Interviewer: What surface does the binder cover on this target, a NUDIX domain-containing protein from Niallia taxi? Here are the sequences.

Target: MNEVFGEKVTNSHYCYRKDVYAVTLLEGKVMTVLNSHGHYFLPGGGVEVGESNLDCLAREVLEETGYTLEKAKYIGNASNYFTSLKNNPIHNDGYFYLTSIGECVQNPMETEYCMEWVDVKKSLSLLIHSHHVWAVKKAALKNL

Starting binder: PRFLFLEDPDAPEDERVTVIIRLRGPERSSAFRRRFRSRYRRARRVERAQRGSRRVARLFARFDRALRRRDAAAALAALEEVVA

Folding the sequences together gives this model.
Amino acid sequence: MNEVFGEKVTNSHYCYRKDVYAVTLLEGKVMTVLNSHGHYFLPGGGVEVGESNLDCLAREVLEETGYTLEKAKYIGNASNYFTSLKNNPIHNDGYFYLTSIGECVQNPMETEYCMEWVDVKKSLSLLIHSHHVWAVKKAALKNL
Amino acid sequence: PRFLFLEDPDAPEDERVTVIIRLRGPERSSAFRRRFRSRYRRARRVERAQRGSRRVARLFARFDRALRRRDAAAALAALEEVVA
Repeated sequence: MNEVFGEKVTNSHYCYRKDVYAVTLLEGKVMTVLNSHGHYFLPGGGVEVGESNLDCLAREVLEETGYTLEKAKYIGNASNYFTSLKNNPIHNDGYFYLTSIGECVQNPMETEYCMEWVDVKKSLSLLIHSHHVWAVKKAALKNL
Repeated sequence: PRFLFLEDPDAPEDERVTVIIRLRGPERSSAFRRRFRSRYRRARRVERAQRGSRRVARLFARFDRALRRRDAAAALAALEEVVA
């Protein structure tokens, strides 16, 4: 069942973005990234033309955190409708994966992001996007 | 390509896990990747057909250990023993 968050404004032309996100759980914590504005996100990002979901997922996690992925299990799709800081209506069509990480093999390439392990319960109030909160809840219920 | 993705297309969707392997040097070749994918799918079929087999369980445990130490050749060898 697909979940939808935010309010879609009738007759708005939403900019579609297909995003993939990793939910990595370890010892009661979830891996997040914190941007320069103090916003918490799940690692992930926009799927590029010609790129598969899993290629994107592995690339984004490596770029943002420096870690490789070892396993990924698709756990669902959820959308978030919101207006960007530039006043653009965005349809973030998110695909979420339960993941396990390998070793850190490089410094993160995204200098504006800081990787942080956050207590799962606290992440539910810290994560800025509603469909990220939904994904963490869904992943935690599966008792990995 | 630096990553190999292993999937079992016959697994139920709610159980389907993708194994992700970082490949280095000659292991990045198309031939190695095709062999690995083929052996993985066949090994998973053997596992389902021989549910409860201690031999198969031990070989998949060896496969998992090889992956944790990032030894792709050893991981492939374990799968080859499953299908042998």

Designer: It covers a helix bearing the target's Leu54 and Asp55, and a strand that pairs with one of the binder's own, reaching across to target Glu103. All structures and binding changes here are computed predictions for each variant, not measurements.

Interviewer: What does E7M do? The binder's loop residue Glu7 grazes target Leu54.

Designer: The modelled interaction gets weaker, so the starting design remains the baseline. Methionine finds no steady contact, apparently adding grease with nothing to bury it against.

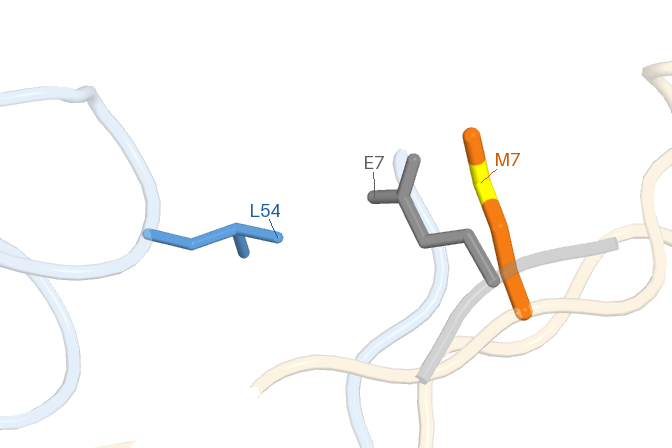
E7M near target Leu54, with the old side chain gray, the new one orange and target residues blue. Throughout, dashed lines are the polar contacts of just the one model drawn; a bond that most other predictions lack is treated as absent in the text.

Interviewer: And D64T, in the binder's second helix, where Asp64 has no lasting target contact?

Designer: The predicted interaction is essentially unchanged, and Asp64 stays. Threonine doesn't engage the target either.

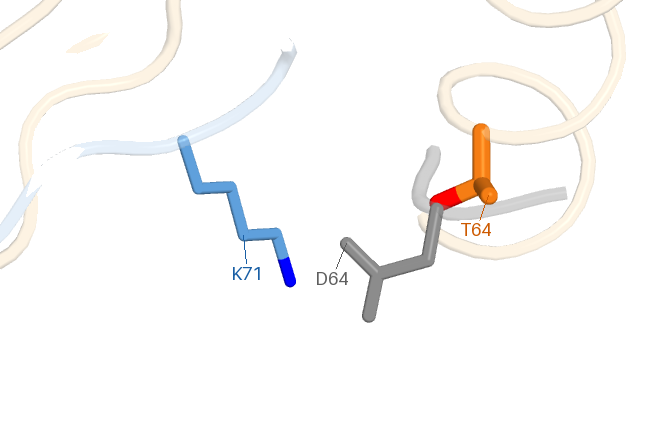
D64T with target Lys71.

Interviewer: In the binder's first strand, Phe3 just brushes target Leu62. How does F3W fare?

Designer: The modelled interaction gets stronger, making this the baseline. Tryptophan rests against target Ala58 and Thr68, so its larger ring probably covers surface that phenylalanine can't reach.

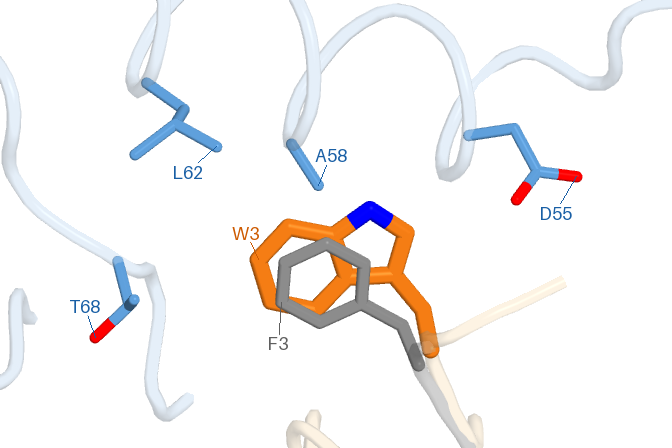
F3W with target Asp55, Ala58, Leu62 and Thr68.

Interviewer: What about E15P, at a binder loop residue that skims target Lys73?

Designer: It is computed to be highly unfavorable and is dropped. The binder no longer has a reliable predicted placement. Proline's restricted backbone may distort the loop leading into the pairing strand.

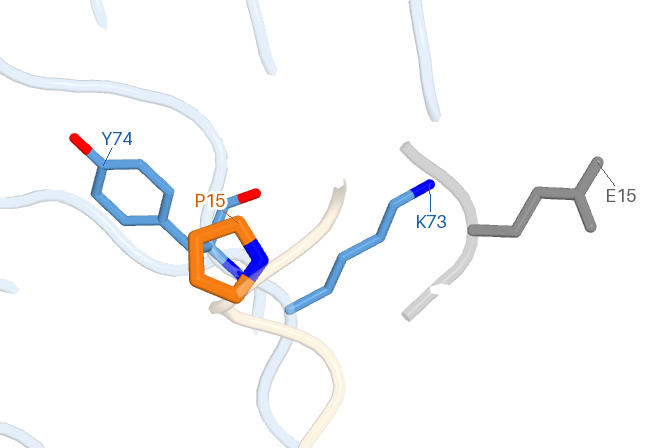
E15P laid onto the earlier design's pose, with target Lys73 and Tyr74.

Interviewer: Binder Arg16, next door, also skims target Lys73. What happens with R16Q?

Designer: The modelled interaction holds about level, so the baseline stands. Glutamine only grazes target Ala72 and Lys73, suggesting the charge matters little. Binder Trp3 and Arg70 pick up target Leu62 and Val105, respectively, without evident benefit.

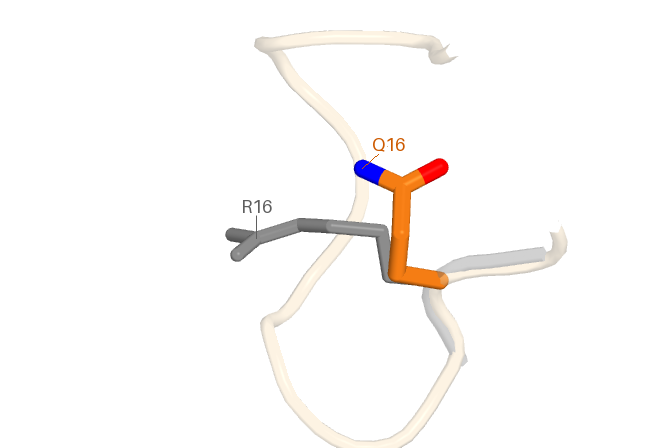
Close-up of R16Q, with no target residue near enough to draw.

Interviewer: Take D14P/R22K. Binder Asp14 makes a backbone hydrogen bond to target Lys73, and binder Arg22 lightly meets target Thr68 and Val105.

Designer: Together they weaken the modelled interaction, and neither is kept. Those contacts all survive, and binder Trp3 gains target Leu62, so the contacts don't explain the result.

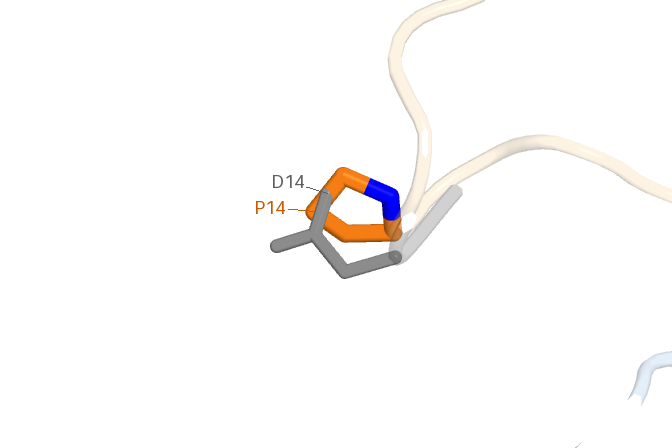
Close-up of D14P, with no target residue near enough to draw.

Interviewer: The binder's loop residue Arg70 lies against target Glu103 in a salt bridge. What does R70N do?

Designer: It is computed to be favorable and joins the baseline. Asparagine nestles against target Thr68 and hydrogen-bonds to it. Binder Asp64 gains a salt bridge with target Lys71, and binder Arg68 a backbone hydrogen bond with target Glu103. The shorter side chain may let this region settle closer.

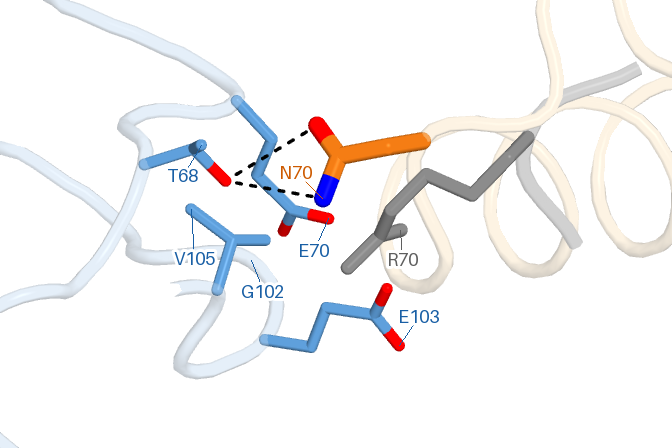
R70N with target Thr68, Glu70, Gly102, Glu103 and Val105.

Interviewer: How about I20M/L67M/R68K? Binder Ile20 touches target Leu69 and pairs backbones with target Glu70. Binder Leu67 grazes target Glu70 and Lys71, while binder Arg68 leans on that glutamate in a salt bridge.

Designer: The modelled interaction gets much weaker, and the baseline stands. Met20 touches more of the target strand, Met67 only grazes it, and Lys68 keeps the salt bridge but loses the packing. Binder Asp64 and Asn70 lose their partners. The region probably shifts, though no single substitution can be blamed.

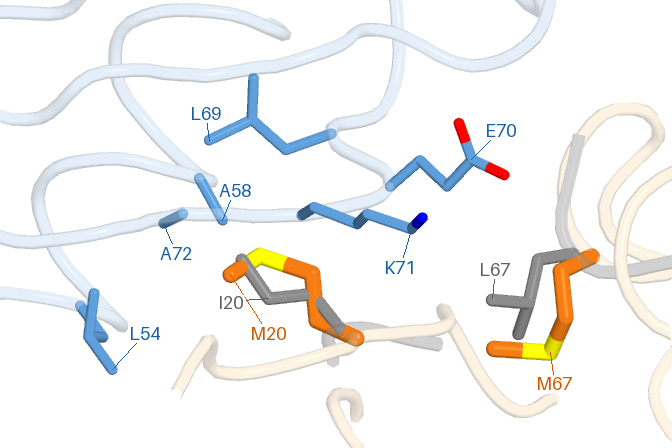
I20M and L67M with target Leu54, Ala58 and Leu69 through Ala72.

Interviewer: And R16Q/L67V? Both original binder residues touch the target only lightly, around Glu70, Lys71 and Lys73.

Designer: This pair strengthens the modelled interaction and is carried forward. Val67 sits against target Glu70, while Gln16 remains peripheral. Since R16Q alone was neutral earlier, the compact valine is the likelier cause, even though binder Asp64 now lies near the like charge of target Glu70.

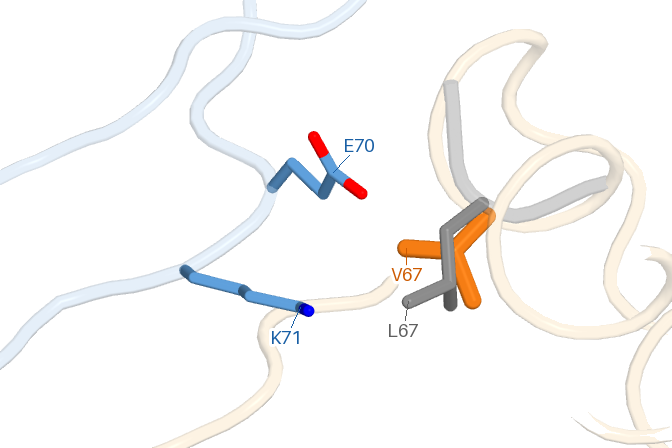
L67V with target Glu70 and Lys71.

Interviewer: What comes of F5I/N70Q? The binder's Phe5 lies across target Leu54 and Asp55, and its Asn70 bonds to target Thr68.

Designer: The pair is computed to be very unfavorable, so it is set aside. Gln70 keeps the hydrogen bond, but Ile5 reaches only Leu54. Binder Trp3 trades target Thr68 for Asp55, and binder Val17 loses target Lys73. Removing the flat ring may alter how the binder sits.

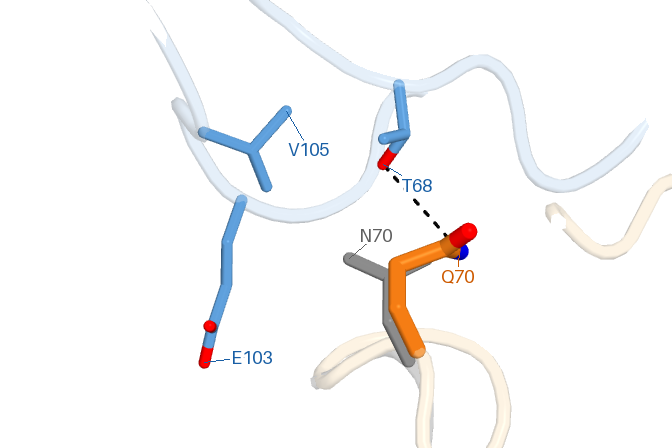
N70Q with target Thr68, Glu103 and Val105.

Interviewer: Binder Trp3 now spans target Ala58, Leu62 and Thr68. What about W3Y?

Designer: The modelled interaction weakens, and tryptophan stays. Tyrosine holds only Ala58. As with phenylalanine, a single ring seems too small for this patch.

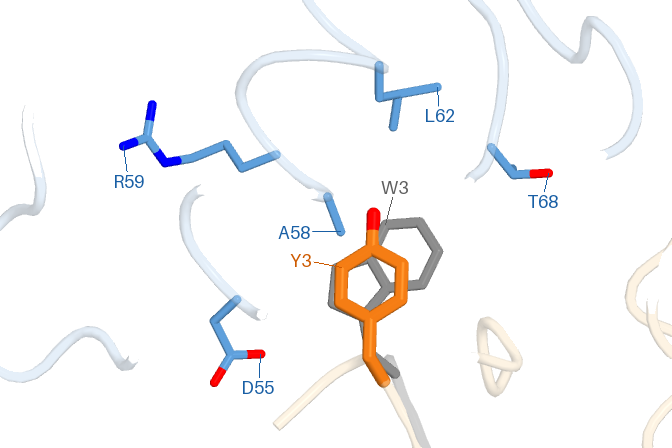
W3Y with target Asp55, Ala58, Arg59, Leu62 and Thr68.

Interviewer: Binder Asp64 pairs with target Lys71 but sits near target Glu70. Does D64E matter?

Designer: It makes little predicted difference and isn't adopted. Glutamate keeps the salt bridge and escapes the like charge, suggesting that repulsion costs little.

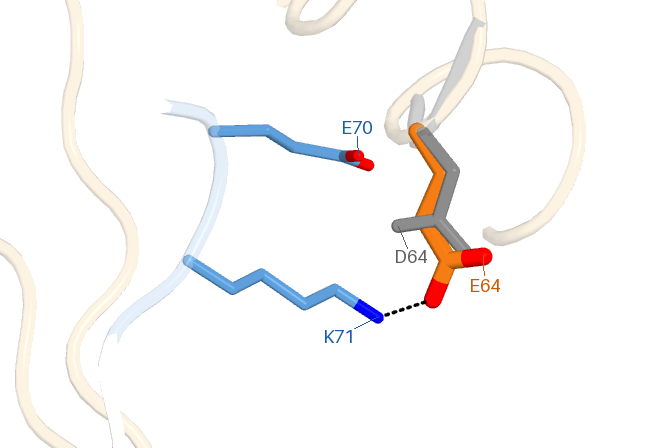
D64E with target Glu70 and Lys71.

Interviewer: And F5I/N70G, replacing the binder's ring on target Leu54 and Asp55 and its amide on target Thr68?

Designer: The modelled interaction is far weaker, leaving the baseline in place. Glycine makes no steady contact, and Ile5 again misses Asp55. The surrounding shifts match those with F5I/N70Q, which points toward F5I, although it never appears alone.

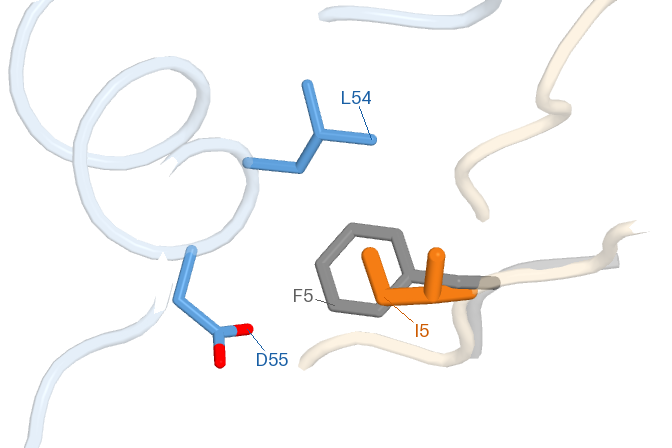
F5I with target Leu54 and Asp55.

Interviewer: What about E7R/I20M? Binder Glu7 grazes target Leu54, and binder Ile20 rests on target Leu69 in the paired strand.

Designer: That is computed to be strongly unfavorable, and both are discarded. Arg7 has no steady contact, while Met20 preserves isoleucine's contacts. Methionine may support the strand less well than a beta-branched residue, but losing Glu7 also hurt the prediction earlier, so either could contribute.

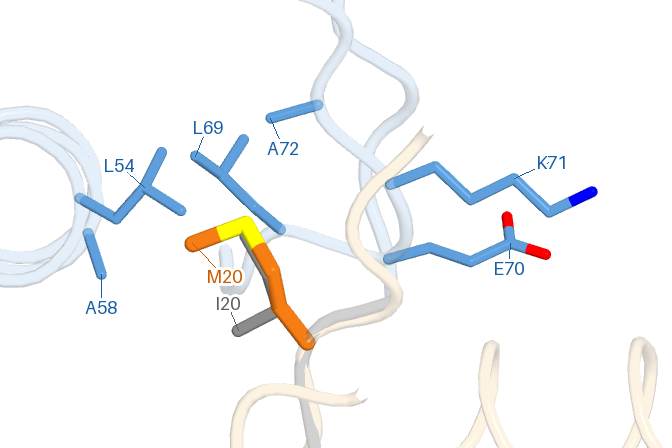
I20M with target Leu54, Ala58 and Leu69 through Ala72.

Interviewer: How does T18A/I20T fare? These binder residues touch target Leu54 and Leu69 and pair backbones with target Ala72 and Glu70.

Designer: The modelled interaction gets much weaker, so the baseline holds. No trustworthy binding position emerges. Shrinking both side chains plausibly strips away the nonpolar packing that supports the strand pairing.

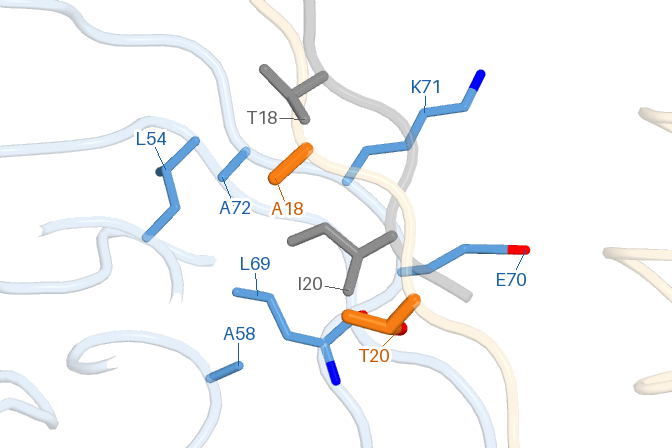
T18A and I20T with target Leu54, Ala58 and Leu69 through Ala72.

Interviewer: D64K reverses the binder charge that lies between target Glu70 and Lys71. What follows?

Designer: It is computed to be unfavorable, and aspartate stays. Lysine loses the salt bridge and finds no partner, though binder Arg68 gains target Gly102. A positive charge probably suits the neighborhood of Lys71 poorly. The neutral D64T result came before that bridge existed.

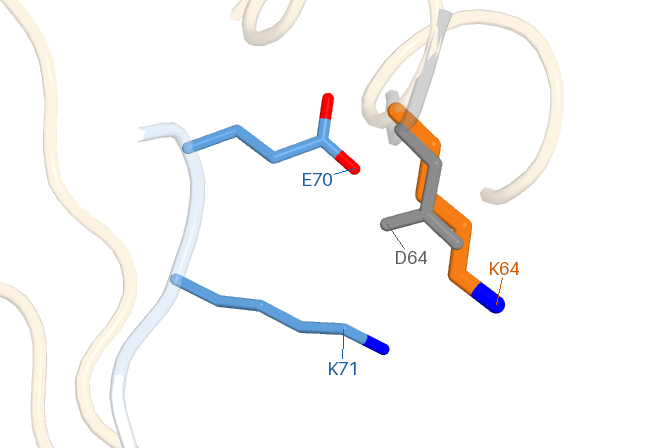
D64K with target Glu70 and Lys71.

Interviewer: And R2P, where the binder's arginine just brushes target Leu62?

Designer: The modelled interaction barely moves, so the baseline is retained. Proline makes no steady contact, binder Arg22 gains target Thr68, and binder Val17 loses target Lys73. This terminal position seems tolerant.

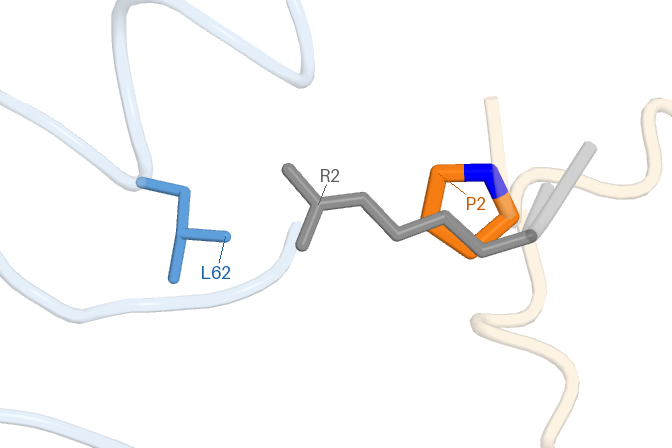
R2P with target Leu62.

Interviewer: What about P1S/R22M/F36L? Binder Pro1 and Phe36 have no steady target contact, and binder Arg22 grazes target Thr68 and Val105.

Designer: The modelled interaction gets stronger, and this becomes the baseline. Ser1 hydrogen-bonds to target Asp55, and Met22 lies against target Thr68 and Val105, while binder Trp3 releases Thr68. Leu36, in the binder's first helix, stays off the interface. Either new contact could help, but their effects aren't separated.

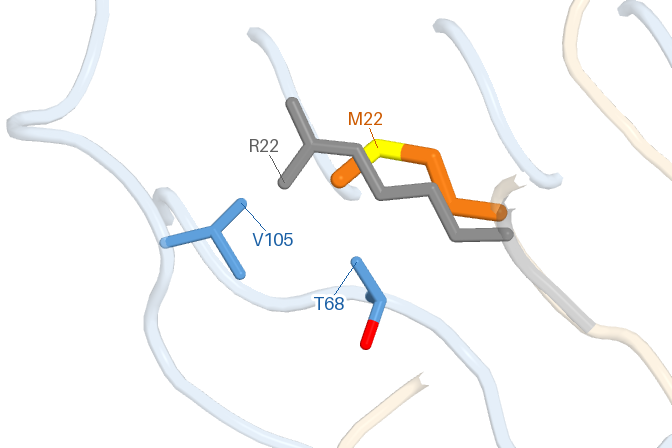
R22M with target Thr68 and Val105.

Interviewer: Which design comes out best overall?

Designer: That one, carrying P1S/F3W/R16Q/R22M/F36L/L67V/R70N. Its predicted interaction is far stronger than the starting design's, and the modelled interface is confident.

Final binder: SRWLFLEDPDAPEDEQVTVIIMLRGPERSSAFRRRLRSRYRRARRVERAQRGSRRVARLFARFDRAVRRNDAAAALAALEEVVA

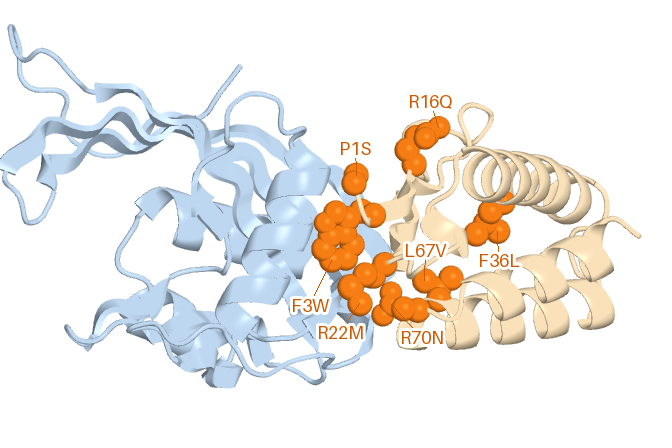
The final complex, with the target pale blue, the binder pale orange and side chains that differ from the start as orange spheres.

Interviewer: So what does this target want from a binder?

Designer: The predictions favor a strand paired with target Glu70 and Ala72, with binder Thr18 and Ile20 resting on the target's leucines. Over the target helix they favor aromatics: tryptophan at binder position 3 and probably phenylalanine at 5. Near target Thr68 they favor asparagine over arginine at binder 70, and possibly methionine at 22. Target Glu70 appears well served by binder Val67 and Arg68, and target Asp55 perhaps by binder Ser1.

They disfavor proline at binder 15, a smaller ring at 3, lysine at 64, replacing Glu7, and the combinations that replace Phe5 or Ile20. Individual salt bridges seem negotiable: in the final model, binder Arg24 pairs with target Glu103, and binder Asp64 no longer bridges to target Lys71.